# Fitting a nanobody to TusC

Look first at a tyrosine on one of the target's helices, just after a proline and a leucine and just before an aspartate. It offers an aromatic surface with greasy neighbours on one side and a charge on the other. Our target is TusC, a sulfurtransferase complex subunit from Alteromonadaceae, and our binder is a nanobody.

Target sequence: MATLLIRQTHSPYDSSDASEGLDFALGATNFGHNVIVLFSGRGVLQLLNNQAPPAGTKNHAKRLNLLPLYDIEKCYVCSRSLTDFFPAALSDPTLLMNVVKPIETKEIASLLSQVDHVVTF

Starting nanobody: QVQLVETGGGLVQAGGSLRLSCAASGNISGLNPMGWFRQAPGKQRELVAAIRPNGRTKYADSVKGRFTISRDNTKGSVYLQMNSLKPEDTAVYYCAAVSISRSRLFQAYWGRGTQVTVSS

Folding the sequences together gives this model.
Amino acid sequence: MATLLIRQTHSPYDSSDASEGLDFALGATNFGHNVIVLFSGRGVLQLLNNQAPPAGTKNHAKRLNLLPLYDIEKCYVCSRSLTDFFPAALSDPTLLMNVVKPIETKEIASLLSQVDHVVTF
Amino acid sequence: QVQLVETGGGLVQAGGSLRLSCAASGNISGLNPMGWFRQAPGKQRELVAAIRPNGRTKYADSVKGRFTISRDNTKGSVYLQMNSLKPEDTAVYYCAAVSISRSRLFQAYWGRGTQVTVSS
């Protein structure tokens, strides 16, 4: 058993990275690892509440809502990344999915020192 | 493919009880975990309870001690016993389940939901 931090750094639907990172996070919990998810950079765009996915693609937000079912409760979004890439969520918190908590750069550094591995998507 | 159908919702007075059932059809052998979510008007969907095949359970703080999740592993059915209901428990309740494909891709299944209304 290890503690893994999964960094989600890509927007949804532009590539397979967001979906692959979510699959990796869910799979790691099935193997008995502790999983923490951190959304940073363009990855914060995955957190838009009420997404309208491109035709033929799965609704990424509905898949993210499964994180609590997997006991993945430590889901964080970088506050600086919200300012840089998703500033509307700062003005209207209802735009941000409720599965995540904002976290500051100082707290991210502390978090990184506590985990066994970081895997970035 | 898997389909999930919720039953047991309805109108009940505060302090009353309801039992929700979620029937799974299709290939149920790979469902892990399963659970219940709810969505109140104007709010986002939230976890209520989860259960793994080994019987490990988890509950939202707001329902601990009042709600009990259980599972019939042979049928792939999951149940939610809701006691001491409060008006704030009013929501649409959704059954959810996940399976992993042979290519290690997770497939998410959501039911259509069942309305629970608790009157004061």
């Amino acid at each position: 058993m290890a503690t893994l931090l999964i960094r989600q750094t890509h927007s949804p639907y532009d590539s397979s990275d967001a979906s692959e990172g979510l699959d990796f996070a869910l799979g790691a919990t099935n193997f008995g690892h502790n999983v923490i998810v951190l959304f940073s950079g363009r990855g914060v765009l995955q957190l838009l509440n009420n997404q309208a996915p491109p035709a033929g693609t799965k609704n990424h937000a509905k898949r993210l809502n499964l994180l609590p079912l997997y006991d993945i409760e430590k889901c964080y979004v970088c506050s600086r990344s919200l300012t840089d890439f998703f500033p509307a969520a700062l003005s209207d918190p209802t735009l941000l999915m409720n599965v995540v908590k904002p976290i500051e750069t100082k707290e991210i550094a502390s978090l990184l020192s506590q985990v066994d591995h970081v895997v970035t998507f | 493919q898997v389909q999930l159908v919720e039953t047991g919702g309805g109108l009940v007075q505060a302090g009353g009880s309801l039992r929700l059932s979620c029937a799974a059809s299709g290939n149920i052998s790979g469902l892990n975990p399963m659970g219940w979510f709810r969505q109140a008007p104007g709010k986002q969907r939230e976890l209520v309870a989860a259960i793994r095949p080994n019987g490990r359970t988890k509950y939202a703080d707001s329902v601990k001690g009042r709600f009990t999740i259980s599972r019939d592993n042979t049928k792939g059915s999951v149940y939610l016993q809701m006691n001491s209901l409060k008006p704030e428990d009013t929501a649409v309740y959704y059954c959810a389940a996940v399976s992993i494909s042979r290519s290690r891709l997770f497939q998410a299944y959501w039911g259509r939901g069942t309305q629970v209304t608790v009157s004061s």

Structures and outcomes here are computed, not measured: a model predicts each complex and rates its interface. Numbering is sequential along each chain, with no antibody scheme.

That tyrosine is the target's Y70. At the start, the binder's P33, V98 and F106 lie against it, while F37, L47 and A50 cover the neighbouring target L69. Each step alters the current lead, and its substitutions carry forward only if the variant does better.

## 1. G35S

We begin in CDR1, putting serine in place of a glycine that grazes the target's L69. The variant underperforms the starting design in silico by a wide margin, and the model cannot place it with confidence. Glycine has no side chain, so perhaps even a small polar one crowds this spot beside the leucine.

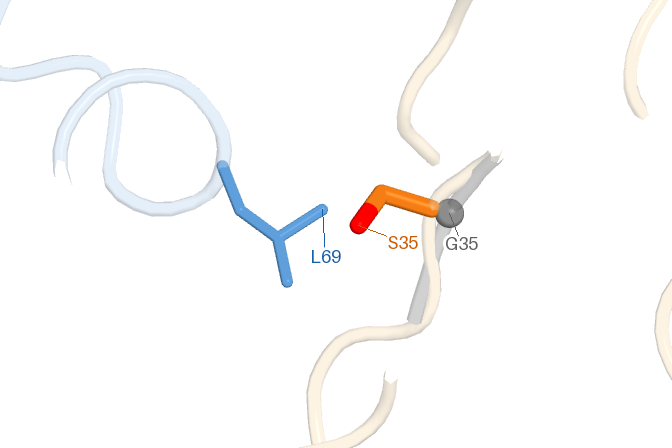
G35S near target L69, with the variant laid onto the earlier pose; close-ups show the old side chain in gray, the new in orange and target residues in blue. Dashes in these pictures mark polar contacts in a single prediction; only those that persist from model to model count as bonds in the text.

## 2. P33F

Also in CDR1, P33 rests against the target's L69 and Y70, and now becomes phenylalanine. The result is inferior by the score, with no reliable binding geometry. An aromatic ring suits such neighbours chemically, but proline's compactness or its hold on the backbone may matter more.

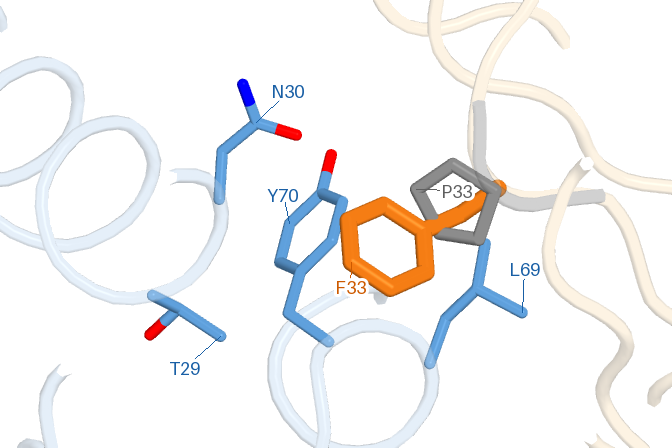
P33F with target T29, N30, L69 and Y70.

## 3. L105R

Over in CDR3, L105 only brushes the target's D23. With arginine there, the design outperforms the current lead in silico and takes its place.

The new contacts are a little surprising: R105 sits near the target's R63, another positive charge. However, the binder's F106 gains a backbone hydrogen bond to R63, and A108 now lies against that residue too. The benefit may come from how the loop settles, since the arginine's own contacts do not explain it.

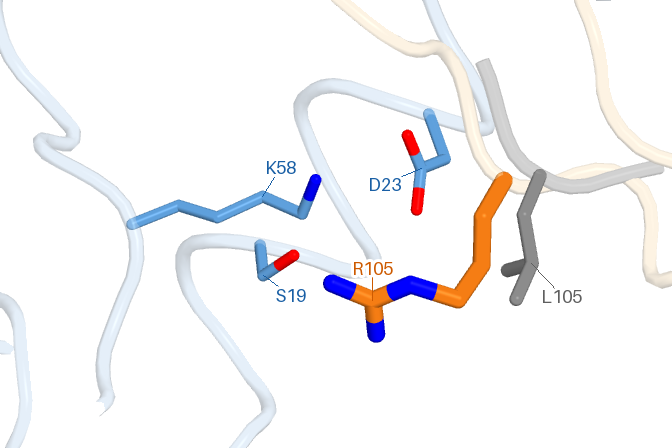
L105R with target S19, D23 and K58.

## 4. Q107W and A108D

Here two CDR3 residues change together. Q107, which hydrogen bonds to the target's K58, becomes tryptophan, and A108, which lies against target R63 and L66, becomes aspartate. By the score, the pair is far inferior, and no dependable complex emerges. Bulk at 107 could be responsible, as could a charge pressed against L66; we cannot separate them.

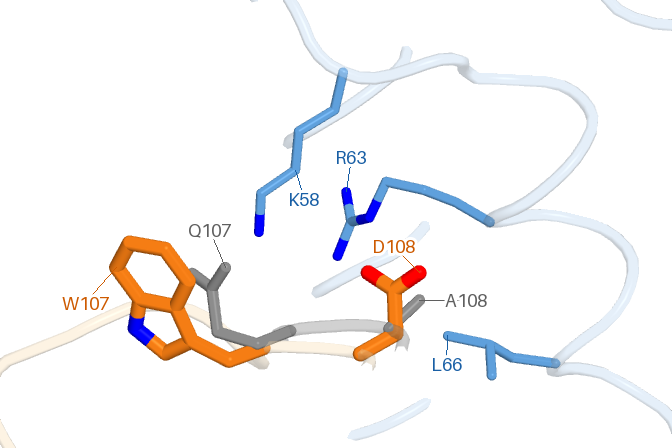
A108D and Q107W with target K58, R63 and L66.

## 5. A96W and R105Y

At the base of CDR3, A96 makes glancing contact with the target's L66 and L69. It becomes tryptophan, while R105, near target R63, becomes tyrosine. This variant underperforms heavily in silico, and its placement is uncertain. There may be no room for tryptophan, but the step also removes the arginine that just helped.

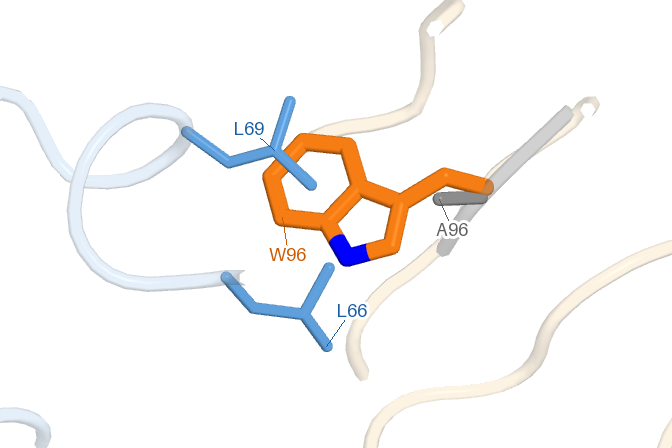
A96W near target L66 and L69, with the variant laid onto the earlier pose.

## 6. A97P

Next door in CDR3, proline replaces an alanine that scarcely reaches the target's L66. The design is greatly inferior by the score, again without a trustworthy pose. So little direct contact is at stake that I suspect the backbone: proline lacks an amide hydrogen and could disturb the strand leading into the loop.

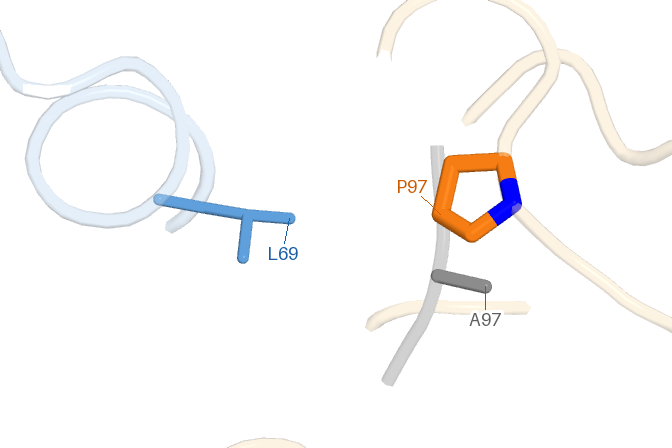
A97P with target L69.

## 7. A50Y and F106S

In CDR2, A50 lies against the target's L69 and becomes tyrosine. In CDR3, F106 becomes serine; its ring sits among target D23, L26, G27 and Y70, and its backbone hydrogen bonds to D23 and R63. Together they underperform the current lead in silico.

Y50 still covers L69 and adds contact with target D71, including a hydrogen bond. S106 hydrogen bonds to D23 and R63, but the packing of the ring is gone. Polar contacts may be poor compensation for that buried surface, although either substitution could contribute.

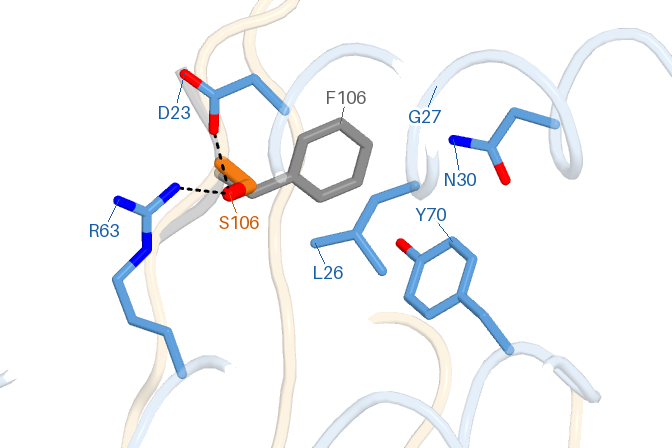
F106S with target D23, L26, G27, N30, R63 and Y70.

## 8. R52F

In the current lead, CDR2's R52 forms a salt bridge with the target's D71. Phenylalanine at this position proves inferior by the score.

The ring settles against target L69 and D71, and the binder's R56 takes over the salt bridge. Meanwhile, the binder's N32 and P33 lose their contacts with Y70, and A50 loses its packing with L69. Accommodating the ring appears to cost contacts around it.

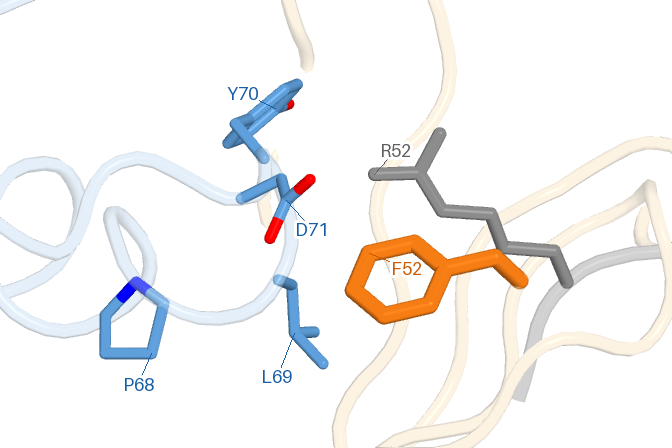
R52F with target P68, L69, Y70 and D71.

## 9. R104V

Back in CDR3, R104 only skims the target's D23, and we swap it for valine. The variant underperforms in silico. Valine skims D23 just as lightly, and the binder's A108 no longer packs against target R63. An indirect effect on the loop is possible, but the contacts tell us little.

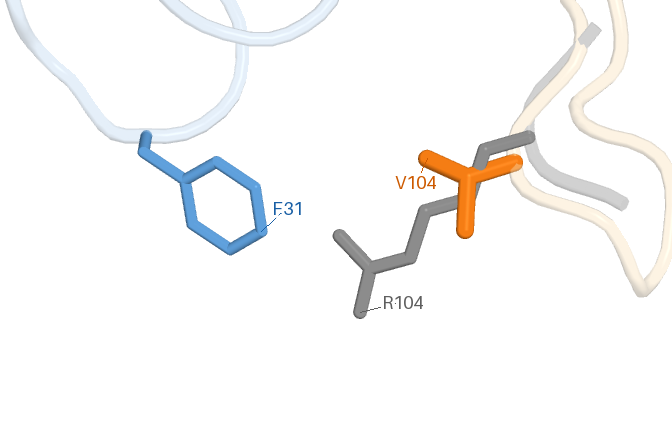
R104V with target F31.

## 10. R52Y and A96Y

Now tyrosine goes in at two places: at CDR2's R52, the salt bridge partner of target D71, and at CDR3's A96, which grazes target L66 and L69. The outcome is far inferior by the score, and the model finds no convincing arrangement. Both positions have appeared in losing variants with aromatic side chains before, so neither can take the blame alone.

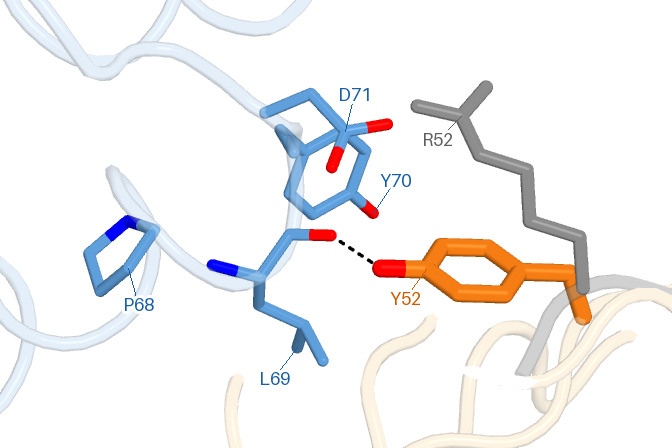
R52Y with target P68, L69, Y70 and D71.

## 11. F106Y

We return to CDR3's F106, nestled among the target's D23, L26, G27 and Y70, and add a hydroxyl to its ring. In silico, this outperforms the current lead, so tyrosine stays.

Y106 keeps that packing and the backbone hydrogen bonds to D23 and R63, and it adds a hydrogen bond to the target's N30. The likely advantage is a polar partner gained without giving up the ring. The gain comes despite looser contact elsewhere, between binder F37 and V98 and target L66, and between A50 and L69.

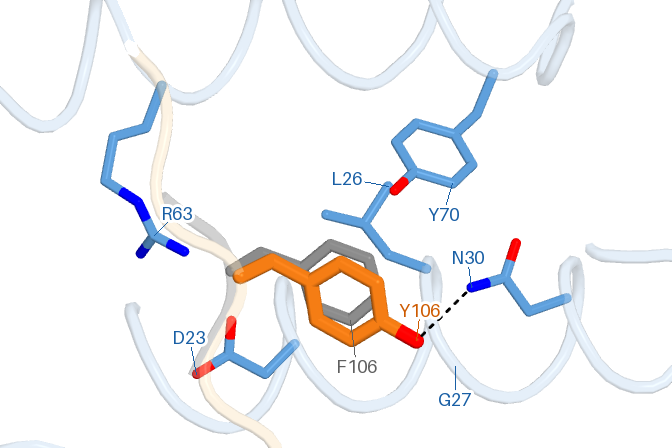
F106Y with target D23, L26, G27, N30, R63 and Y70.

## 12. P33K

CDR1's P33, still resting on the target's L69 and Y70, this time becomes lysine. It underperforms in silico by a large margin.

Yet K33 touches both residues and adds a salt bridge with target D71. Its binder neighbour N32 trades a backbone hydrogen bond to Y70 for one from its side chain. These contacts hardly explain so large a drop. Since phenylalanine also lost here, I infer that proline's small, rigid shape is what counts.

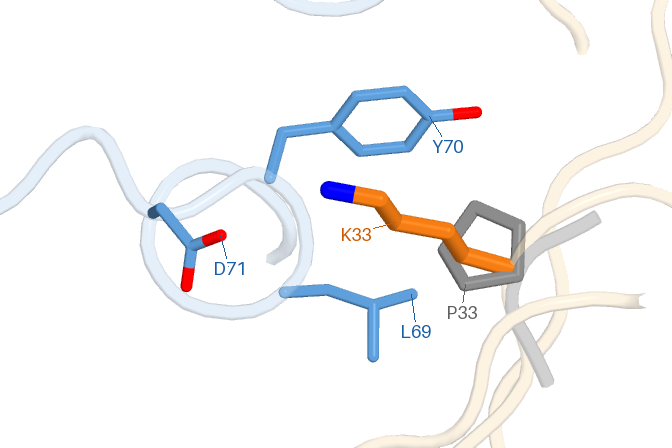
P33K with target L69, Y70 and D71.

## 13. A50W and V98W

Tryptophan replaces both CDR2's A50, now in only faint contact with the target's L69, and CDR3's V98, which lies against target Y70. By the score, the variant is much inferior, and it yields no credible pose. Two large rings probably overfill the space around these target side chains, though one might be enough.

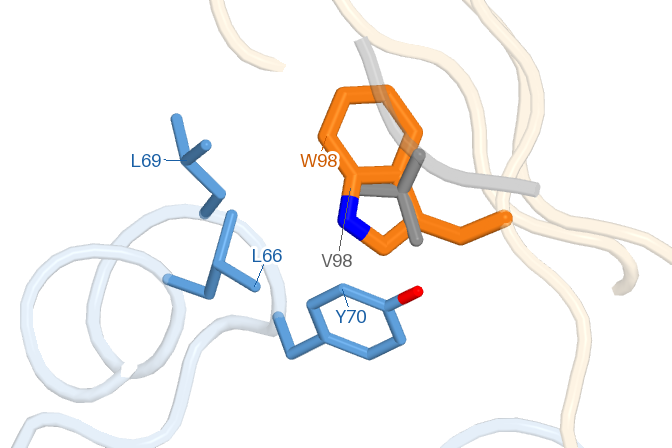
V98W with target L66, L69 and Y70.

## 14. R52Y and Y106H

In the current lead, CDR2's R52 just grazes the target's N30 and Y70, and it becomes tyrosine. CDR3's Y106, with its packing and its hydrogen bonds to target D23, N30 and R63, becomes histidine. The combination severely underperforms in silico.

Y52 lies against target L69 and D71 and hydrogen bonds to the backbone of P68. H106 keeps contact with L26 and Y70 but loses all those hydrogen bonds. As in step 8, the binder's N32 and P33 also let go of Y70. Both substitutions may therefore share in the loss.

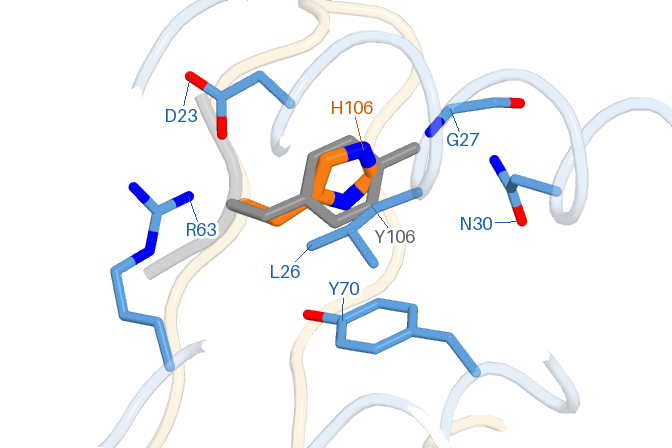
Y106H with target D23, L26, G27, N30, R63 and Y70.

## 15. A50V

Consider a modest enlargement in CDR2, with valine for the A50 that brushes the target's L69. The design comes out inferior by the score.

V50 does pack against L69, but the binder's L47 loses that contact, and N32 loses its backbone hydrogen bond to target Y70. Added bulk may simply displace the neighbours, which would also fit the losing variants that carried tyrosine or tryptophan here.

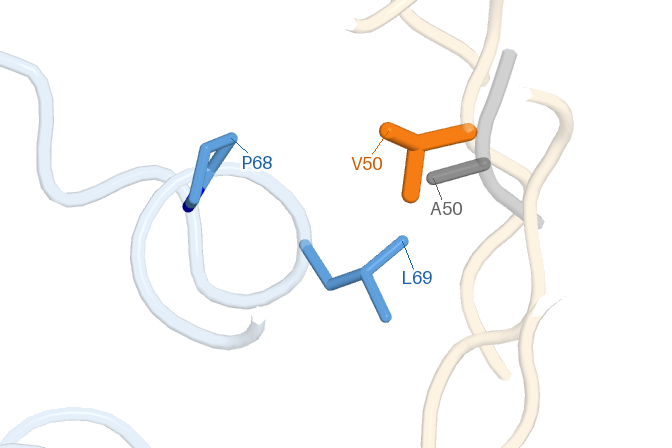
A50V with target P68 and L69.

## 16. K58N and Q107D

Both chains have a K58, so follow the ownership closely. The binder's K58, in CDR2, forms salt bridges with target D71 and E73, and becomes asparagine. The binder's Q107, in CDR3, hydrogen bonds to the target's K58, and becomes aspartate. This pair is superior by the score, and both substitutions are kept.

N58 gives up the salt bridges but stays against D71 and hydrogen bonds to the backbone of target P68. D107 forms a salt bridge with the target's K58. Elsewhere, binder A50 and V98 gain contact with L69 as P33 loses it, and R45 gains a backbone hydrogen bond to target N98. Charge matching at 107 and a closer fit at 58 are both plausible reasons, but neither is tested alone.

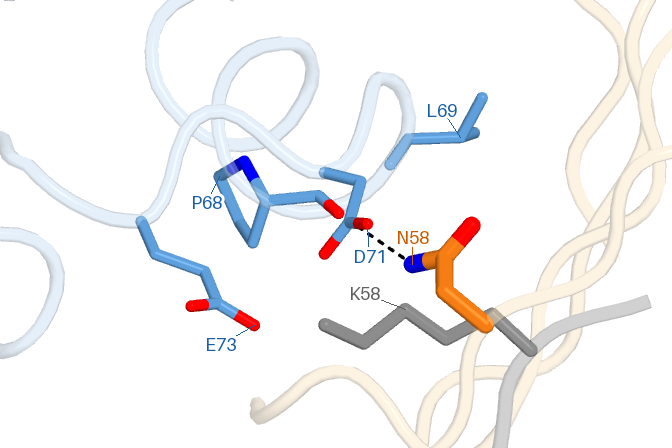
K58N with target P68, L69, D71 and E73.

## What this target wants

The best design comes from step 16 and carries K58N, L105R, F106Y and Q107D. It far outperforms the starting nanobody in silico, and its interface is predicted with confidence, though whether it really binds is unknown.

Final nanobody: QVQLVETGGGLVQAGGSLRLSCAASGNISGLNPMGWFRQAPGKQRELVAAIRPNGRTNYADSVKGRFTISRDNTKGSVYLQMNSLKPEDTAVYYCAAVSISRSRRYDAYWGRGTQVTVSS

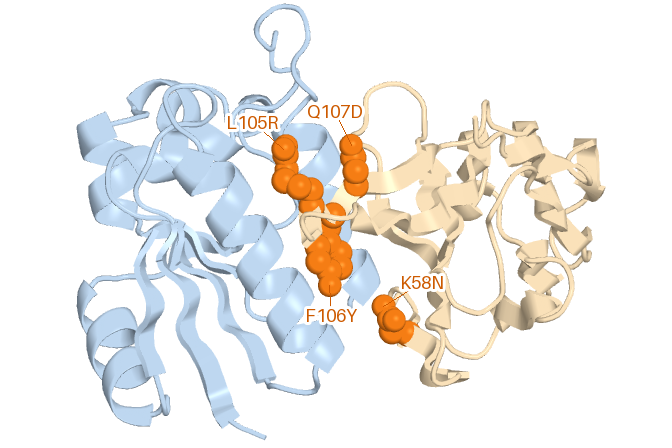
The final complex, with the target in pale blue, the binder in pale orange and side chains that differ from the start as orange spheres.

The predictions favor a close, largely nonpolar fit around the target's P68, L69 and Y70, supplied by the binder's P33, F37, L47, A50 and V98. They favor tyrosine at binder position 106, with its ring against target D23, L26, G27 and Y70 and its hydroxyl reaching N30.

Around that core, they favor arginine at binder positions 52, 104 and 105, and the combination of asparagine at 58 with aspartate at 107, which faces the target's K58. Framework residues contribute too, with Q44 meeting the target's L96 to N98 loop and W110 against target N65, although neither is varied here.

As for what to avoid, the predictions argue against replacing the binder's G35 or P33, enlarging A50, putting proline at 97 or placing an aromatic ring at 52. Large rings at 96, 98 or 107, aspartate at 108, and serine or histidine at 106 also look unpromising, but each appears only alongside another substitution. Above all, the predictions favor new contacts that leave the fit around L69 and Y70 largely intact.